# Designing a minibinder against phosphocarrier protein HPr

The target is phosphocarrier protein HPr: MLQHETTIVNKLGLHARASAKLTQLAGNYQAEIWMSRNGRRINAKSIMGVMMLAAGIGSTVLIETEGADEKEAMDALLKLIADKFGEGQ

The starting binder is: SPEEEEDAAIADEVAGDVMEIVVEAGKKGIPINDELIDKILNKMLEYRPKLKKQSTLDKLARKIVAIQEKNPDNYEAFDKLLEKLAKEQQ

Predicted structure:
Amino acid sequence: MLQHETTIVNKLGLHARASAKLTQLAGNYQAEIWMSRNGRRINAKSIMGVMMLAAGIGSTVLIETEGADEKEAMDALLKLIADKFGEGQ
Amino acid sequence: SPEEEEDAAIADEVAGDVMEIVVEAGKKGIPINDELIDKILNKMLEYRPKLKKQSTLDKLARKIVAIQEKNPDNYEAFDKLLEKLAKEQQ
């Protein structure tokens, strides 16, 4: 299992479109993927779960991946977040 | 699975009601404003016992995002709707 803290850097945070992109990417991997914020831990493959984190810009989230492709899953999610979910801002 | 098919059917029914409200507003030139968002949310919450299941709720949310993608001029309104739905989850 891999664990990595990261910061939300897109203007709108984990709003619906960003959450949809995150869960769509997470769904490409066999690994279990979890995200945590403020004591709440959700399945990163659940769009409503991700939205319930209410992670705005500047929020710190913990990502956990476990499975055969756990490294690839982690790297992809961290890149998506760092790329601001492709939002430009 | 029969359980996943039922969850999808419930999500389809709720999304259909949402789409009906959106289409009717479009025919009348009514913008998707806060009043309409509240109307849509209240309609969705009429299904609440069936929507407590996480699988059903996720299927519904994905269908609402699909509606949002077809209505780019109203993307912020659909973001508000999904945020309100997430807050109503208990």

All structures and binding effects here are predicted by computation, not measured.

## Helix 3 and the end of helix 4

With D to M at binder position 58 and L to I at position 85, is predicted binding stronger or weaker than at the start? Much weaker, so the start remains the working design. Binder D58, on helix 3, hydrogen-bonds to target S46 and the M48 backbone, while binder L85, on helix 4, rests against target M48. The variant has no reliable pose, and this round cannot separate the two edits.

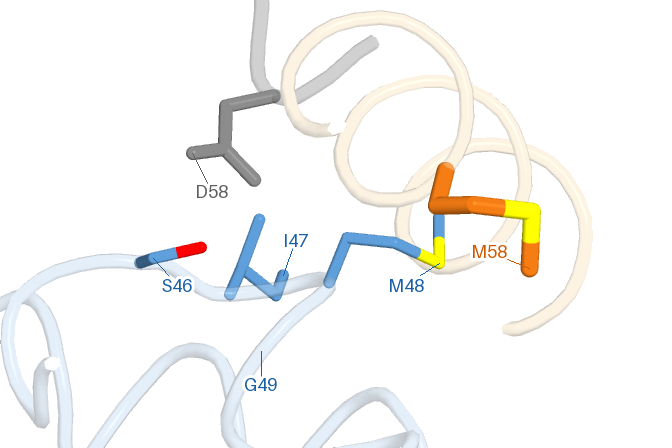
D to M at binder position 58, overlaid on the earlier pose, with the old side chain gray, the new one orange and target S46, I47, M48 and G49 blue. Only one of the repeated predictions is pictured each time, with dashes for its possible hydrogen bonds; the text follows the consensus of the predictions, so the two can differ.

If only edits that improve predicted binding are worth keeping, does E to Y at position 69 qualify? It doesn't; predicted binding goes down. Binder E69, on helix 3, forms a salt bridge with target R17. Losing that charge may be the cost, though the variant's placement is too uncertain to tell.

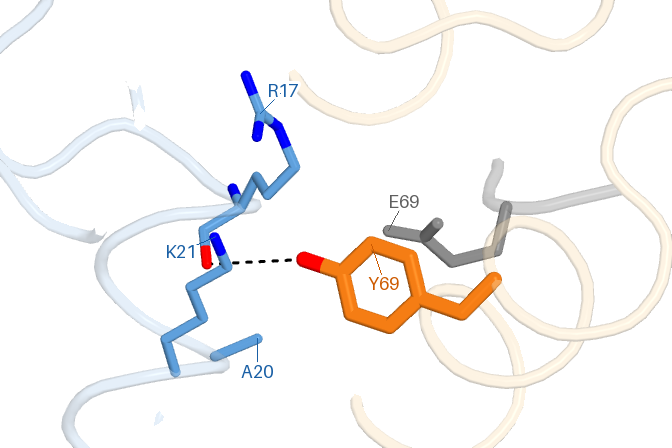
E to Y at binder position 69, with target R17, A20 and K21.

Is D to Y at position 58, with Q to D at position 89, neutral for binding? No, it is predicted to be very detrimental. A bulky ring replaces the binder's small hydrogen-bonding D58, and a charge replaces its Q89, which lies against target M52 from helix 4. Either could hurt, and no dependable pose emerges.

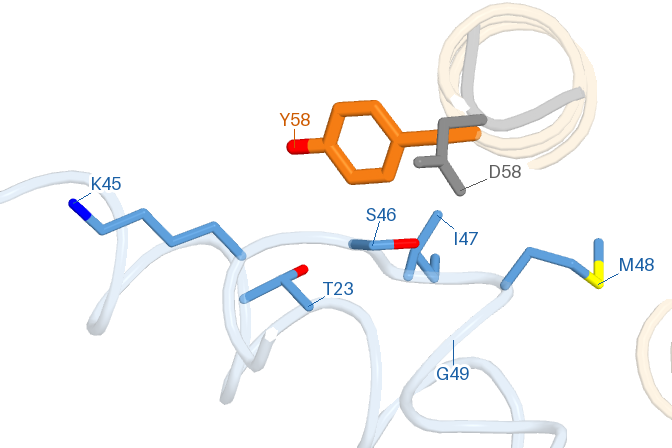
D to Y at binder position 58, overlaid on the earlier pose near target T23 and K45 through G49.

Does D to L at position 58 alone make a stronger or a weaker binder than the working design? A much weaker one, by prediction, with no settled pose. Leucine resembles aspartate in shape, but its side chain cannot hydrogen-bond to target S46 or the M48 backbone. This suggests that filling the space is not enough.

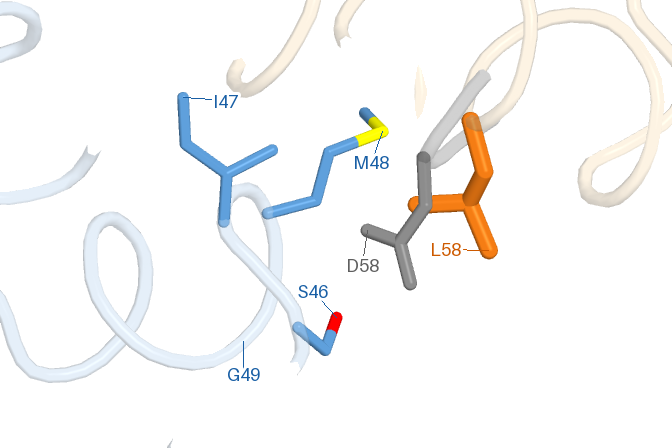
D to L at binder position 58, beside target S46 through G49.

On a budget limited to improvements, does D to L at position 58 with L to W at position 85 qualify? It doesn't; predicted binding falls steeply, and the binder cannot be placed reliably. Tryptophan offers more nonpolar surface where binder L85 meets target M48, but it does not rescue the leucine at position 58.

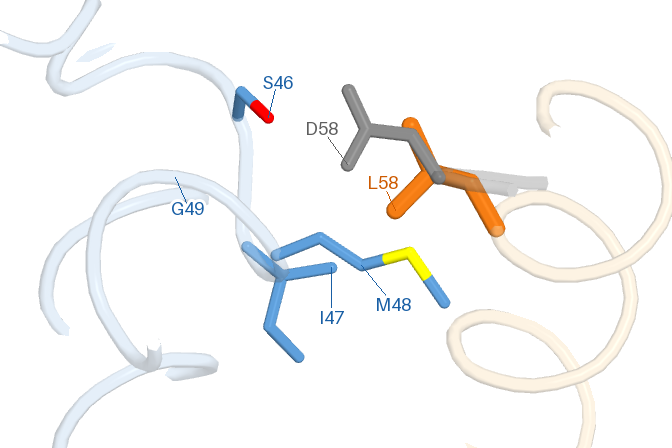
D to L at binder position 58 in the double variant, with target S46 through G49.

Are Q to Y at position 54 and R to Q at position 62 neutral together? No, the pair is predicted to be detrimental. On helix 3, binder Q54 hydrogen-bonds to target S46, and binder R62 to the backbone of target K45. Either bond may be disturbed, but this round yields no trustworthy pose to show which.

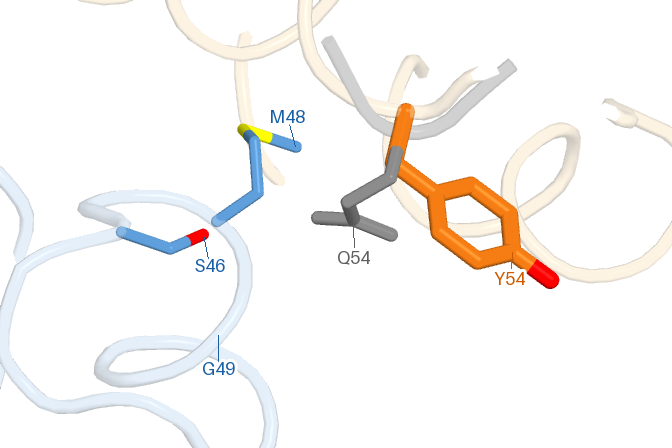
Q to Y at binder position 54, near target S46, M48 and G49.

Which better describes D to A at position 58 with Q to R at position 89: stronger or weaker? Much weaker in the prediction, so the working design is still the start. Alanine gives up the side-chain hydrogen bonds of binder D58, and arginine brings a charge to the position beside target M52. The pose is unresolved, and both edits may contribute.

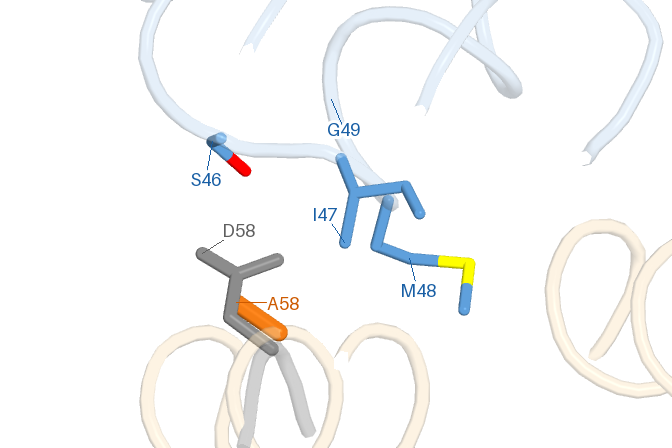
D to A at binder position 58, overlaid on the earlier pose beside target S46 through G49.

## Facing target R17 and the methionine patch

Does Y to A at position 75 earn a place among variants that improve binding? It does; predicted binding rises sharply, and the edit enters the working design. This helix 4 position only grazes target R17 before and after, but binder Q68 now settles against that arginine. Removing the large ring may give its neighbours room to fit better.

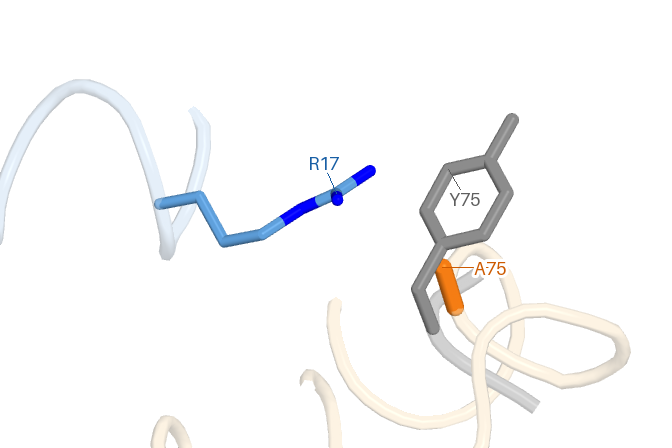
Y to A at binder position 75, with target R17.

Is A to V at position 86 neutral as far as binding goes? No, it is predicted to be beneficial, and it is carried forward with binder A75. On helix 4, alanine scarcely reaches target M48, M51 and M52, whereas valine nestles against them. Better filling of this nonpolar patch seems to outweigh the packing lost between binder A61 and target M48, and between binder D79 and target H15.

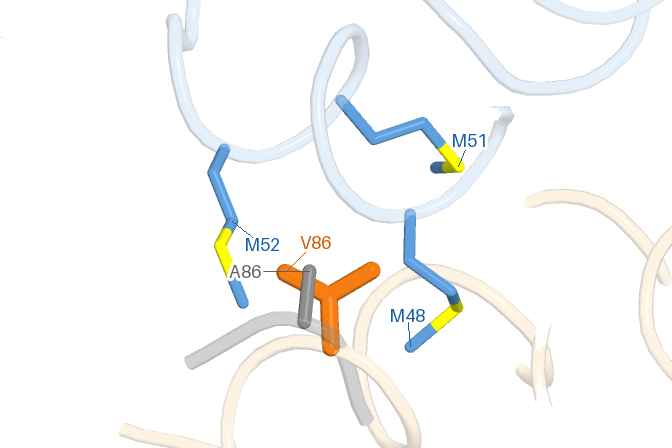
A to V at binder position 86, with target M48, M51 and M52.

Is the variant with D to G at position 58 stronger or weaker than this working design? Much weaker, as modelled. Binder D58 here hydrogen-bonds to target S46 and the backbone of I47 and M48. Glycine has no side chain to do this and may also loosen helix 3; no convincing pose is found.

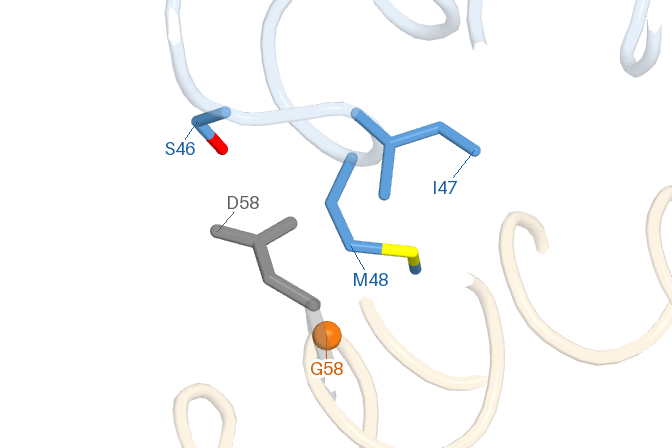
D to G at binder position 58, with target S46, I47 and M48.

If only gains count, does Q to F at position 89 qualify? It doesn't; predicted binding is about flat, and the glutamine stays. Binder Q89 now only brushes target M48 and M52, and phenylalanine merely skims M52. Binder D58 and A61 gain packing against target I47 and M48, respectively, without evident benefit.

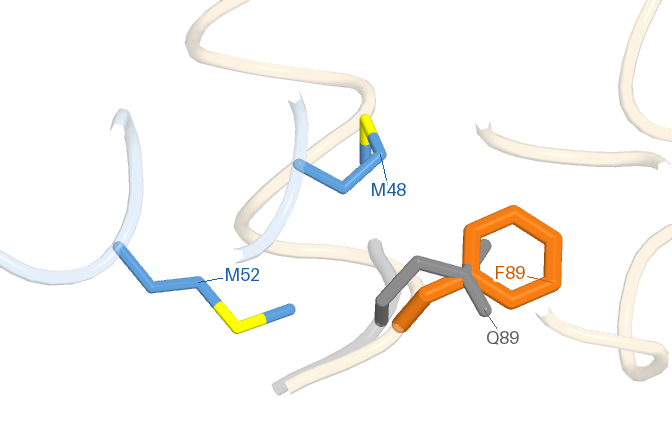
Q to F at binder position 89, with target M48 and M52.

## Target H15 and the nonpolar face

Is D to P at position 79 a neutral edit? No, it is predicted to be highly detrimental. Binder D79, on helix 4, hydrogen-bonds to H15 in a target loop. Proline makes no lasting contact, and the binder adopts a different pose. Both the missing bond and proline's tendency to disrupt helices could be responsible.

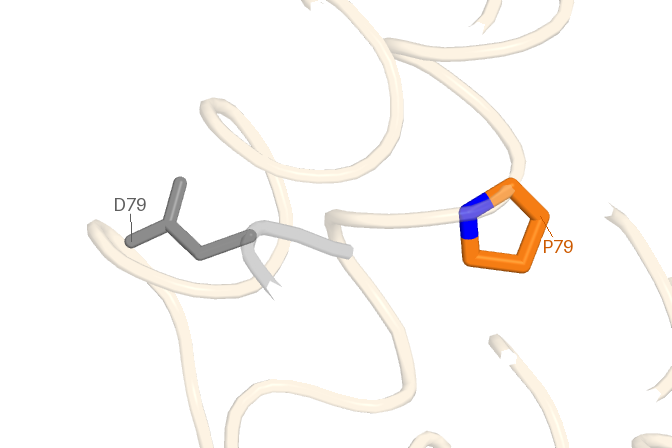
D to P at binder position 79, with the old binder overlaid on the new pose and no target residue close enough to draw.

Do A to Q at position 75 and D to Q at position 79 give a stronger binder or a weaker one? A weaker one, by prediction. Neither glutamine holds a steady contact, and the bond to target H15 disappears. The pose shifts, pairing binder D34 with target R17 but breaking the hydrogen bonds from binder Q54 and R62 to target S46 and T23. Neither edit can be blamed alone.

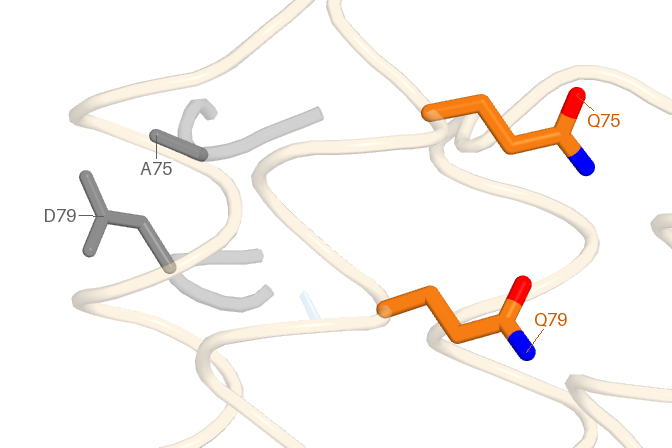
A to Q at binder position 75 and D to Q at position 79, with the old binder overlaid on the new pose and no target residue in range.

Would R to L at position 62 with D to K at position 79 make a shortlist of improvements? It wouldn't; predicted binding drops. Binder L62 gives up arginine's hydrogen bond to target T23 and lies against target A20, Q24 and I47. Binder K79 loses the bond to target H15, and the pose shifts. Reversing the charge near target R17 may hurt, but this round does not isolate that edit.

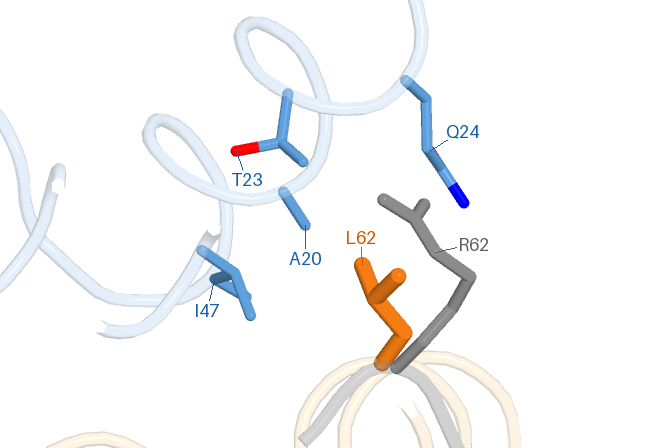
R to L at binder position 62, with target A20, T23, Q24 and I47.

Does V to M at position 86 leave binding unchanged? No, the predicted loss is large. Methionine meets target M48, M51 and M52 just as valine does, but binder L85 loses its contact with target M48. The longer, more flexible side chain may crowd the patch, though the contacts hardly explain so large a drop.

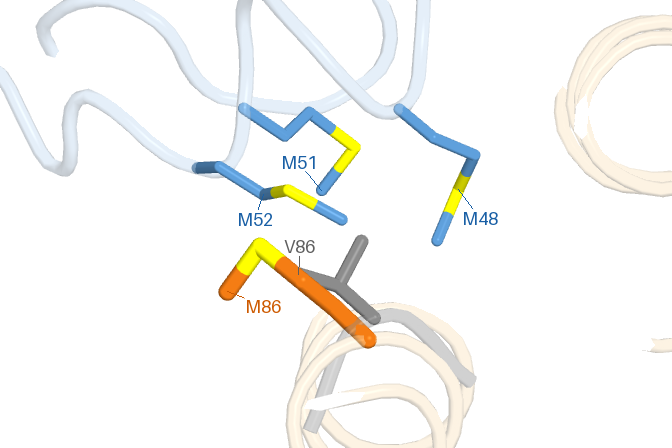
V to M at binder position 86, with target M48, M51 and M52.

Which better describes the variant with D to L at position 79: stronger or weaker? Much weaker, as computed. Leucine cannot keep the hydrogen bond to target H15 and finds no steady partner. The pose shifts, and binder Q54, A61 and R62 lose contacts with target S46, I47 and T23, respectively. Every replacement tried for binder D79 comes with a changed pose, suggesting that aspartate helps orient the binder.

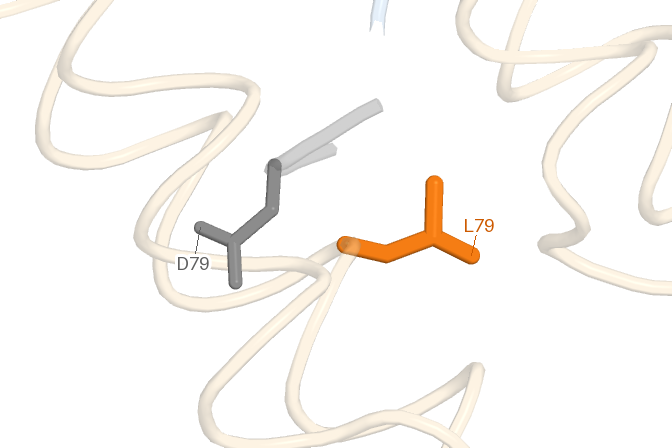
D to L at binder position 79, with the old binder overlaid on the new pose and no target residue near enough to show.

With room only for improvements, does K to A at position 59 with R to L at position 62 qualify? It qualifies; predicted binding goes up, and both helix 3 edits join the working design. Position 59 has no persistent target contact either way. Binder L62 trades the hydrogen bond to target T23 for packing against target A20 while still touching I47, which binder D58 now also leans on. A better nonpolar fit is plausible, but neither edit is tested alone.

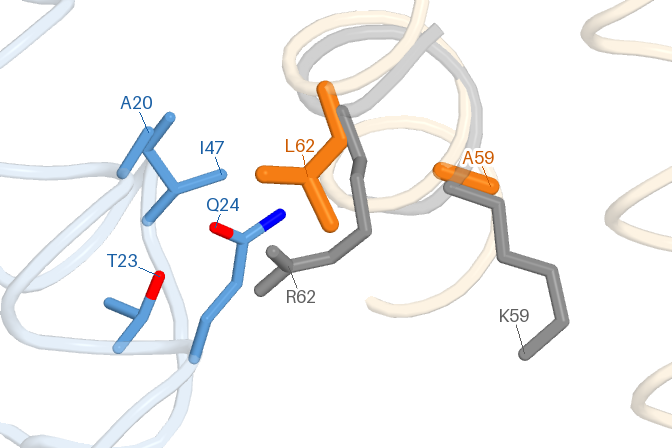
R to L at binder position 62 and K to A at position 59, with target A20, T23, Q24 and I47.

## The whole interface

The best design of the series carries A59, L62, A75 and V86, and is predicted to bind far better than the start.

Its sequence is: SPEEEEDAAIADEVAGDVMEIVVEAGKKGIPINDELIDKILNKMLEYRPKLKKQSTLDALALKIVAIQEKNPDNAEAFDKLLEKLVKEQQ

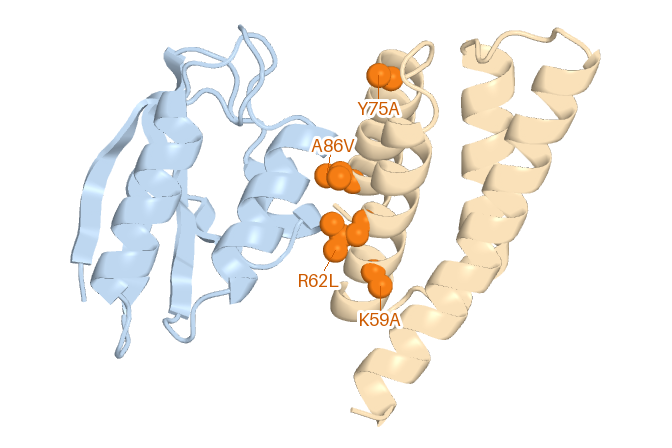
The final complex, with the target pale blue, the binder pale orange and side chains that differ from the start as orange spheres.

The predictions favor two aspartate anchors on the binder. D58 hydrogen-bonds to target S46 and the backbone of I47 and M48, at the start of a helix, where exposed amides generally suit a negative charge. Binder Q54 supports it by also bonding to target S46. Binder D79 hydrogen-bonds to target H15 and, in the final complex, forms a salt bridge with target R17. Glutamate is also favored over tyrosine at binder position 69, although its initial salt bridge is not among the final contacts.

Around these anchors, the predictions favor nonpolar side chains of modest size. Valine at binder position 86 suits target M48, M51 and M52 better than alanine or methionine, with binder L57, L82 and L85 completing that patch. Binder A61, L62 and V65 together cover target I47, A20 and A16, though the gain with L62 is seen only alongside binder A59. Near target R17, a small alanine at binder position 75 is preferred to tyrosine.

The predictions argue against replacing either aspartate, placing a large ring at position 75 or lengthening the side chain at 86 beyond valine, while an aromatic residue at the peripheral position 89 offers no clear gain.